A methionine sits in a short helical stretch near the start of the target, a ferrous iron transporter FeoA-like domain-containing protein from Chloroflexota. With a nearby leucine and proline, it offers a greasy patch to the 94-residue minibinder whose variants are compared here. Every structure and every effect on binding below was computed by a predictive model, not measured.

The target: MKSQSEVSLPLPMASEGSHVRIVGFHGNQRNAHRLAELGMNPGVILTLLRNNGGSLLVAVGDTRLALNYGMAQAVLVCPLEREVS

The starting binder: MDPRVRKAIKRLVRKSGKVGKKVTLAFERNADYFMSISKEQRQKALNILIKNWAERESRKGLINEKDVKKVYKTKKKMEKILKLMDKIDKERNN

Co-folded model of the target and the binder:
């Protein structure tokens, strides 16, 4: 009912500094397997620390990962909604 | 990617100035993603792409306010490409 405003995005399209939730993967199985090994699975929350248009630095829990654009593009995310607690 | 979409994007790149080419190439990098999402979400995704791309390029000093106007003119042409994607979806669903 709600939320036709929600859209999932390739990770490189998200704003630098934002928090996002992984919703799935796009592309071939090799990238999905590699990303899963790094702890990047659906439901996991990332912080996009840096995005220079060619590579990304993300935080996953206590771990920081550098991703090239091709790998990052395979990760589909949604921005975390701002919550009223 | 559908050949019609590839052709439309290539034409937009060729007809655009320096800034328009750059933003159109950024759109092209995501063309398969745009094809993969619903009609209802394509415009929202395009708005996000353009806004975030322009903010990043401006922060790096690579485009100015005059260039931003050119980016948004090019965005309007990309919206025609989104309508082409919508048409292709209807063909595949029938």
């Amino acid at each position: 009912m709600k939320s036709q405003s929600e859209v999932s995005l390739p990770l490189p399209m998200a704003s630098e500094g934002s928090h996002v939730r992984i919703v799935g993967f796009h592309g071939n199985q090799r990238n999905a397997h590699r990303l899963a090994e790094l702890g990047m699975n659906p439901g996991v929350i990332l912080t996009l620390l840096r995005n220079n248009g060619g590579s990304l630095l993300v935080a996953v829990g206590d771990t920081r990962l550098a991703l090239n654009y091709g790998m990052a593009q395979a990760v589909l995310v949604c921005p975390l909604e701002r919550e009223v607690s | 990617m559908d050949p019609r979409v590839r052709k439309a994007i290539k034409r937009l790149v060729r007809k655009s100035g320096k800034v328009g080419k750059k933003v159109t190439l950024a759109f092209e990098r995501n063309a398969d993603y745009f094809m993969s999402i619903s009609k209802e979400q394509r415009q929202k995704a395009l708005n996000i792409l353009i806004k975030n791309w322009a903010e990043r390029e401006s922060r790096k000093g690579l485009i100015n306010e005059k260039d931003v106007k050119k980016v948004y003119k090019t965005k309007k042409k990309m919206e025609k490409i989104l309508k082409l994607m919508d048409k292709i979806d209807k063909e595949r669903n029938n």

The starting binder used its second and third helices. From helix 2, Tyr33 lay against the target's Ser8, Leu9, Pro10 and Met13, while Arg29 and Asn30 hydrogen-bonded to the target's Gln73. From helix 3, Ile48 and Leu49 met the greasy patch, and Arg59 paired with the target's Glu16. Each variant added one mutation to the working design, meaning the best sequence so far, and was compared with it. All mutations were in the binder.

The Asn30Thr variant was predicted to be a weaker binder than the starting design. Asparagine at this helix 2 position had rested on the target's Met13 and hydrogen-bonded to its Gln73. Threonine kept only the methionine contact, and the bond from the binder's Arg29 backbone to Gln73 went too. Its shorter, branched side chain probably could not reach the polar partner.

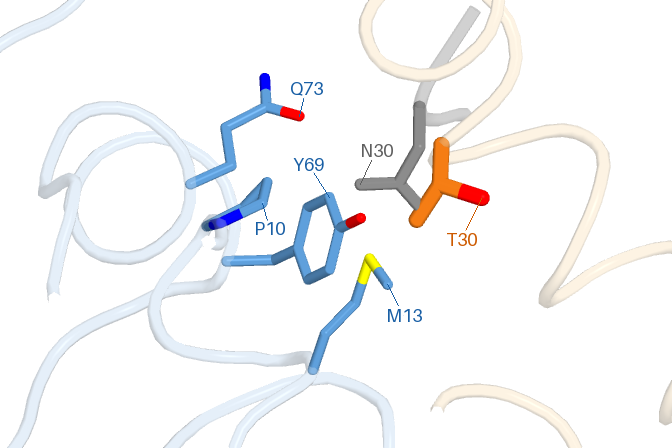
Asn30Thr, with the old side chain in gray, the new one in orange and the target's Pro10, Met13, Tyr69 and Gln73 in blue. Dashes in these pictures mark polar contacts in a single prediction; the text counts only contacts that most of the models share.

For Lys44Gln, in helix 3, the computed binding outlook was neutral. Lysine had hydrogen-bonded to the backbone of the target's Gln4, whereas glutamine bonded to that of Ser5 and leaned on Val7, apparently an even trade.

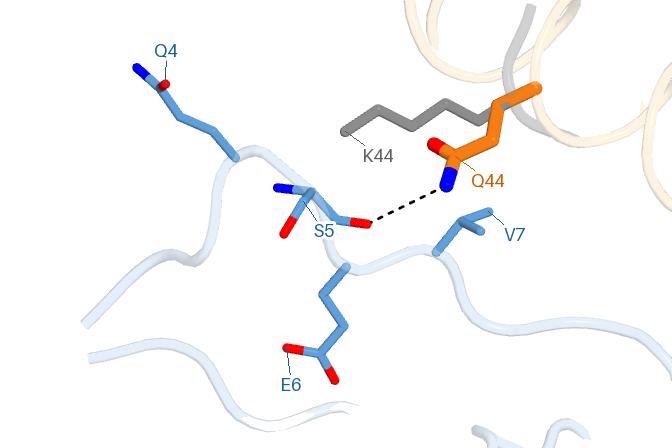
Lys44Gln beside the target's Gln4, Ser5, Glu6 and Val7.

As a result of Tyr33Trp, a great deal of predicted affinity was lost. Tyrosine had covered the greasy patch while hydrogen-bonding to the backbone of the target's Ser8. With the larger tryptophan in this sequence, the binder could not be placed reliably, leaving no new contacts to explain the drop.

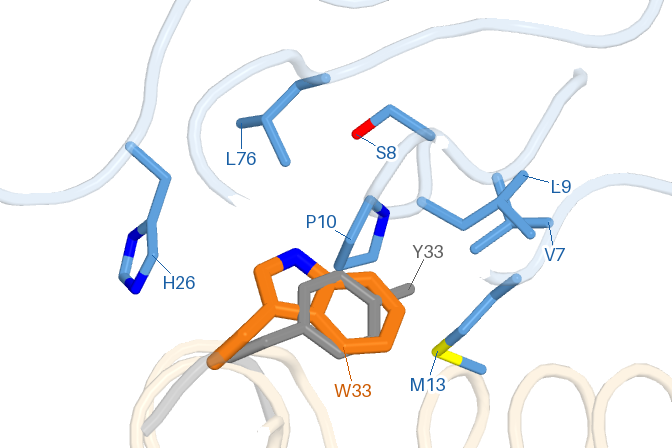
Tyr33Trp among the target's Ser8, Leu9, Pro10, Met13 and His26.

With Tyr33Phe in place, the binder was modelled as binding less well. Phenylalanine preserved the ring's packing and also reached the target's Leu76, but it lacks the hydroxyl that had bonded to the Ser8 backbone. That polar anchor seemed to be worth something to a ring of this size.

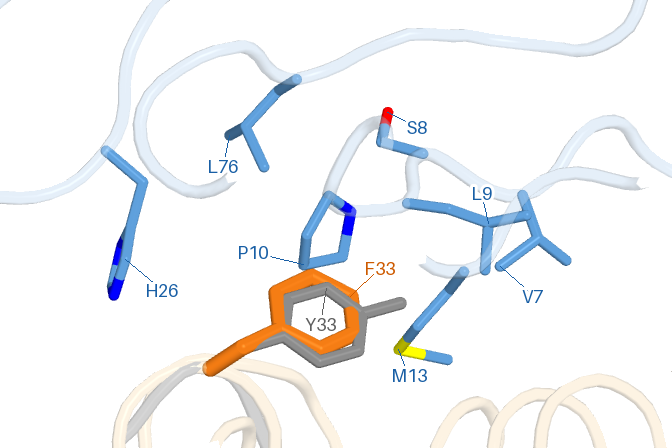
Tyr33Phe with the target's Ser8, Leu9, Pro10, Met13 and Leu76.

Ala45Ile was flagged for a large loss of predicted affinity. This helix 3 alanine had only grazed the target's Val7 and Met13, and the isoleucine variant gave no trustworthy complex. A bulky, branched side chain may simply not have fitted where a methyl group did.

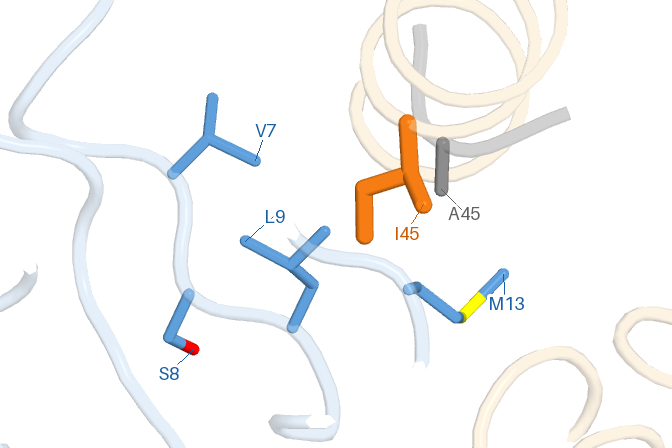
Ala45Ile near the target's Val7, Ser8, Leu9 and Met13.

Once Ala26Glu was in the sequence, affinity was expected to be higher. Alanine at this helix 2 position had made no lasting contact, but glutamate lay against the target's Tyr69 and hydrogen-bonded to it. The pairing makes chemical sense, since glutamate's methylenes can rest on a ring while its carboxylate accepts a bond from the hydroxyl. This variant became the working design.

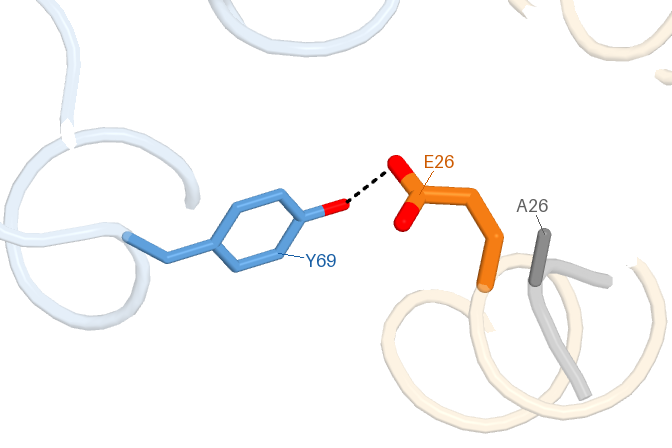
Ala26Glu and the target's Tyr69.

Against that new working design, Arg59Pro was predicted to be the weaker binder. Arginine's salt bridge to the target's Glu16 disappeared, and proline found no partner of its own. Proline also lacks the backbone hydrogen that a helix relies on, so a disturbance of helix 3 was a plausible cause.

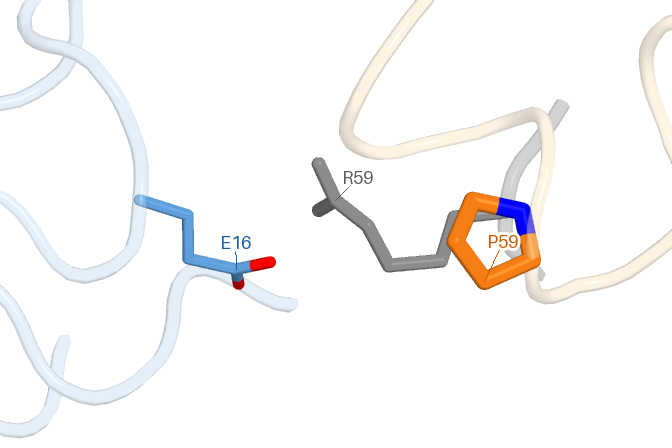
Arg59Pro and the target's Glu16.

The modelled outlook for Arg59Val was about neutral. Valine likewise gave up the salt bridge to the target's Glu16 and made no steady contact in return. The charge pair therefore looked dispensable, which suggested that proline's cost had come from its effect on the backbone. The working design kept arginine.

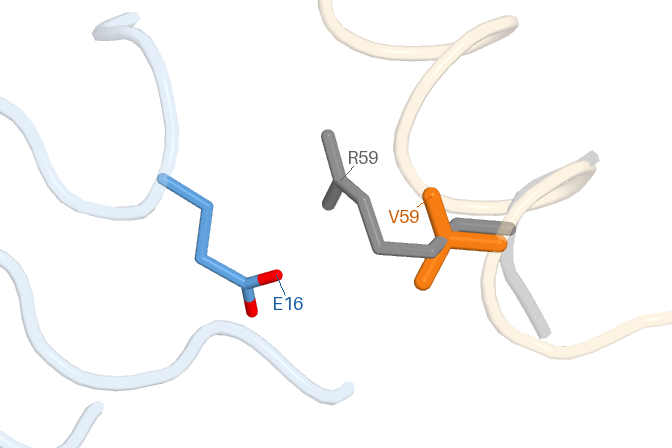
Arg59Val shown with the target's Glu16.

Tyr33Leu cost a large amount of predicted affinity. In the working design, tyrosine bonded to the target's Ser8 backbone and touched Leu9, Pro10, Met13 and Leu76. With leucine, no dependable binding arrangement emerged. Greasiness alone was apparently a poor substitute for a broad, flat ring.

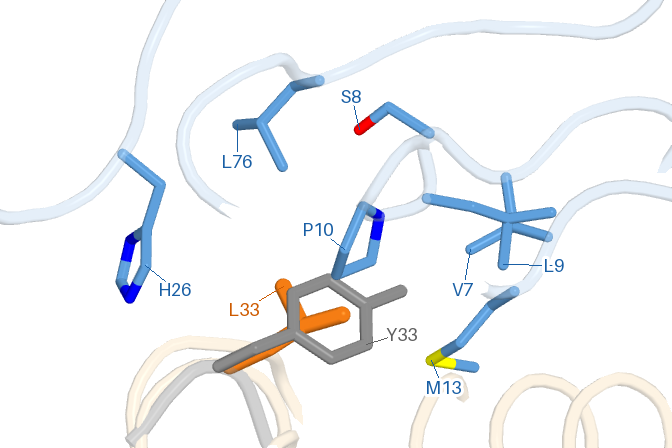
Tyr33Leu, laid onto the earlier design's pose, with the target's Ser8, Leu9, Pro10, Met13 and Leu76.

With Tyr33His, the binder was expected to bind far worse. Histidine held on to the target's Ser8 backbone and still touched Leu9 and Pro10, but it lost Met13 and Leu76. The binder's Glu26 also stopped resting on the target's Tyr69. Keeping the hydrogen bond was not enough, probably because the smaller, more polar ring covered too little of the patch.

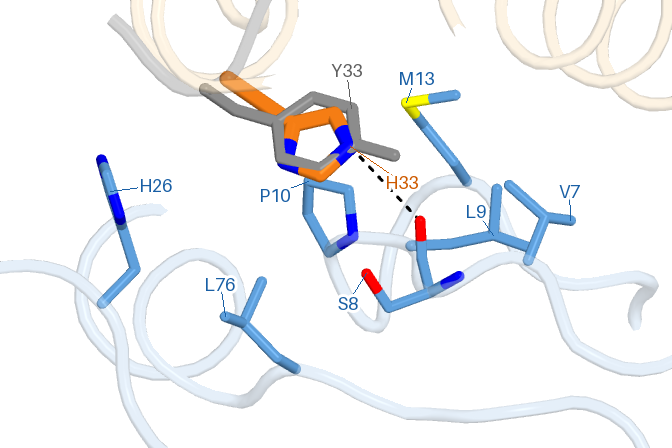
Tyr33His among the target's Ser8, Leu9, Pro10, Met13 and Leu76.

The prediction for Arg29Thr signalled a steep fall in affinity. Arginine had lain along the target's Tyr69 and bonded to the Gly53 backbone, while its own backbone bonded to Gln73. Threonine retained only the Tyr69 contact, and the binder's Arg56 came away from the target's Glu16. Short reach and a branched shape that suits helices poorly may both have contributed.

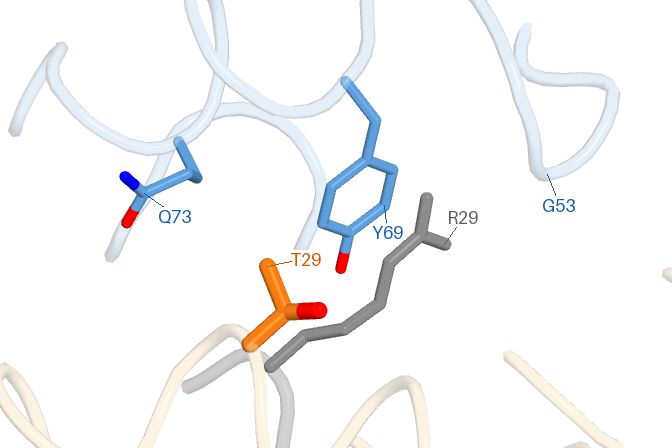
Arg29Thr with the target's Gly53, Tyr69 and Gln73.

After Lys44Ile went in, computed affinity was essentially unchanged. Lysine by now only brushed the target's Ser5. Isoleucine settled against the target's Val7, as did the binder's Gln41, but extra packing on this terminal loop seemed to count for little.

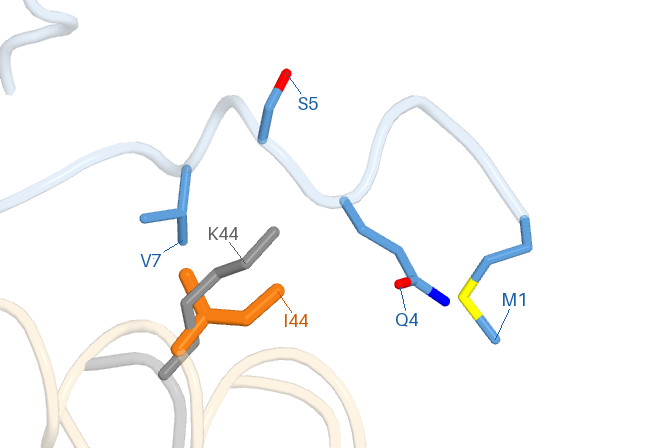
Lys44Ile near the target's Met1, Gln4, Ser5 and Val7.

Tyr33Trp, tried again with Glu26 now present, was predicted to bind about as well as the working design. Tryptophan gave up the target's Ser8 and Leu76, but covered Leu9, Pro10 and Met13 and reached His26, while the binder's Ile48 left Leu9. The broad ring may have made up for the missing hydrogen bond. Only Ala26Glu separated this variant from the earlier tryptophan one, so the added hold on the target's Tyr69 perhaps helped the binder tolerate the swap. Tyrosine stayed.

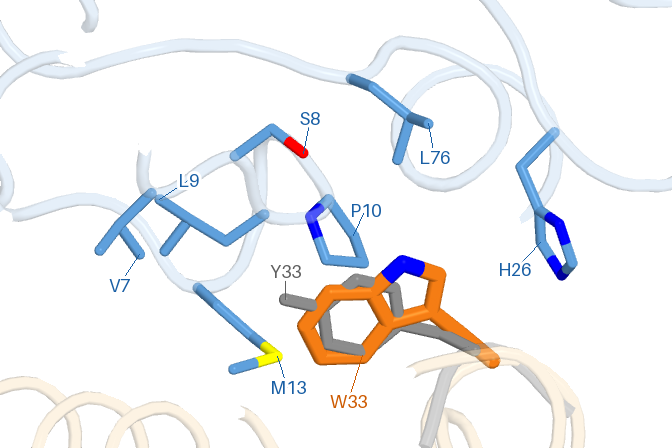
Tyr33Trp beside the target's Leu9, Pro10, Met13, His26 and Leu76.

Lys44Ser had a neutral outlook for predicted binding. A glancing contact with the target's Ser5 gave way to an equally faint one with Val7. Long or short, polar or greasy, the side chains tried here made little difference.

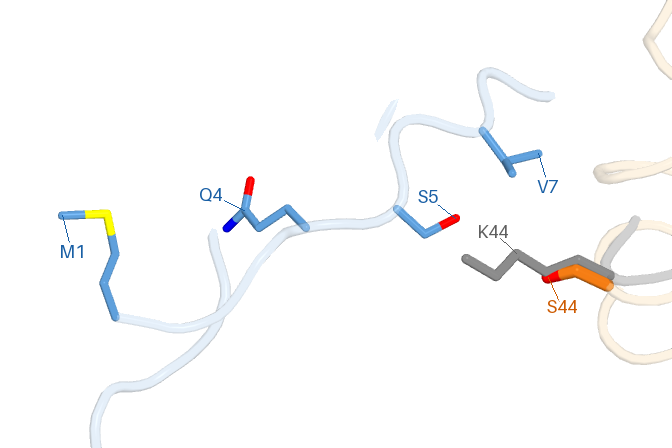
Lys44Ser with the target's Met1, Gln4, Ser5 and Val7.

Modelled affinity was lost as a result of Arg29Ser. Serine kept the backbone bond to the target's Gln73 and added one from its side chain, but it touched neither Tyr69 nor Gly53, and the binder's Arg56 again left the target's Glu16. Holding Gln73 may explain why the loss was milder than with threonine, though neither small residue matched arginine.

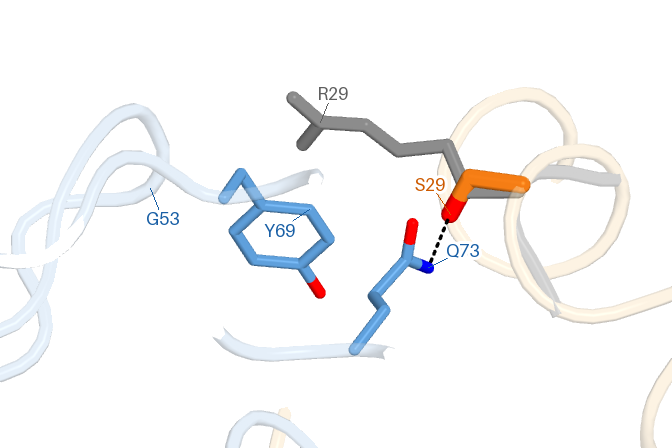
Arg29Ser beside the target's Gly53, Tyr69 and Gln73.

With Lys60His in place, the binder was predicted to bind better. Lysine at this helix 3 position had hydrogen-bonded to the backbone of the target's Asn51. Histidine bonded to Glu16 instead, and elsewhere the binder's Gln41 met the target's Val7. A compact ring that can donate a hydrogen bond may suit this polar edge better than a flexible lysine does. His60 joined Glu26 in the working design.

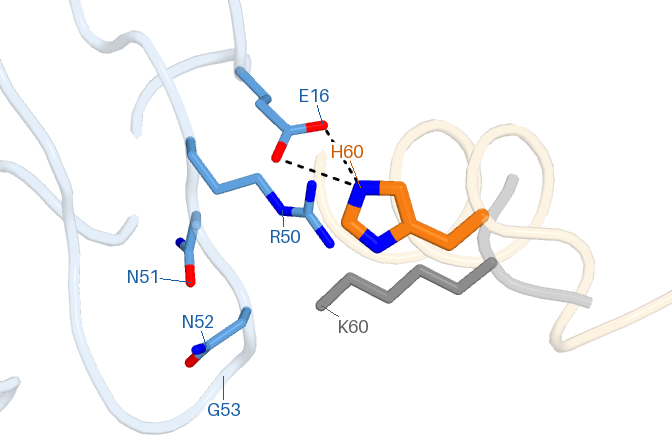
Lys60His among the target's Glu16, Arg50, Asn51, Asn52 and Gly53.

Asn30His registered as making no real difference to predicted affinity. Like asparagine in the working design, histidine touched the target's Met13 and hydrogen-bonded to Tyr69 and Gln73. It added packing against both of those polar partners, and against Pro10 and Pro12, while the binder's Glu26 lost its packing on Tyr69. Preserving the hydrogen bonding, which threonine had not done, seemed to matter more than adding contacts. Asparagine was retained.

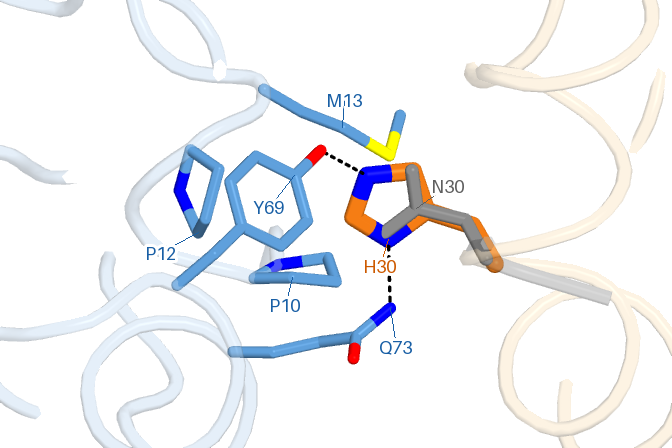
Asn30His with the target's Pro10, Pro12, Met13, Tyr69 and Gln73.

Once Leu49Phe was introduced, computed affinity was higher. Both side chains pressed on the target's Met13 from helix 3, but aromatic rings pair well with methionine's sulfur, and phenylalanine may have fitted more snugly. Elsewhere, the binder's Arg56 gained a hydrogen bond to the target's Asn51 and its Arg29 lost the one to the target's Gly53, so the contacts alone did not settle the cause. The mutation was kept.

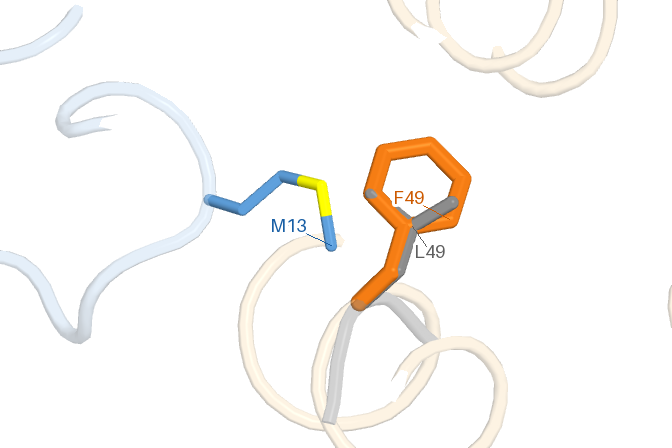
Leu49Phe and the target's Met13.

The best design overall carried Ala26Glu, Leu49Phe and Lys60His. It was predicted to bind far better than the start, and its interface was modelled with confidence.

The final binder: MDPRVRKAIKRLVRKSGKVGKKVTLEFERNADYFMSISKEQRQKALNIFIKNWAERESRHGLINEKDVKKVYKTKKKMEKILKLMDKIDKERNN

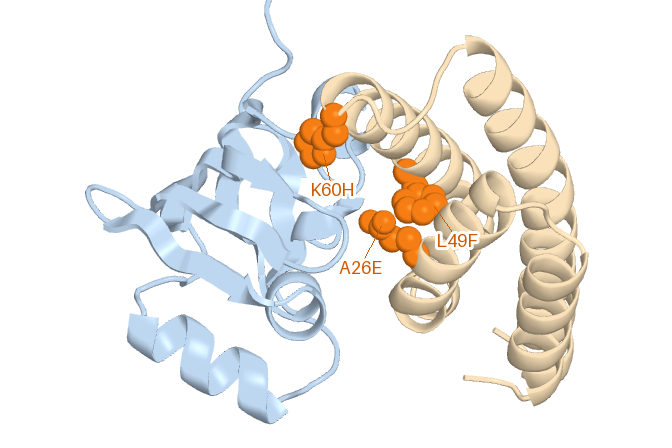
The whole final complex, with the target in pale blue, the binder in pale orange and the side chains from Ala26Glu, Leu49Phe and Lys60His as orange spheres.

For this target, the predictions favored broad aromatic cover of the patch around Leu9, Pro10 and Met13. That meant phenylalanine at binder position 49 and tyrosine at 33, where the hydroxyl also reached the target's Ser8 backbone. Tryptophan matched tyrosine only with Glu26 present. The binder's Phe34, Ile48 and Asn52 completed this region, though they were never varied.

Around the patch, they favored polar side chains long enough to reach their partners. The binder's Glu26, Arg29 and either asparagine or histidine at 30 engaged the target's Tyr69 and Gln73, while histidine at 60 engaged its Glu16. Binder position 44 accepted everything tried, and 59 managed without its salt bridge. The changes they counted against were leucine, histidine or phenylalanine at 33, short side chains at 29, threonine at 30, bulky isoleucine at 45 and proline at 59.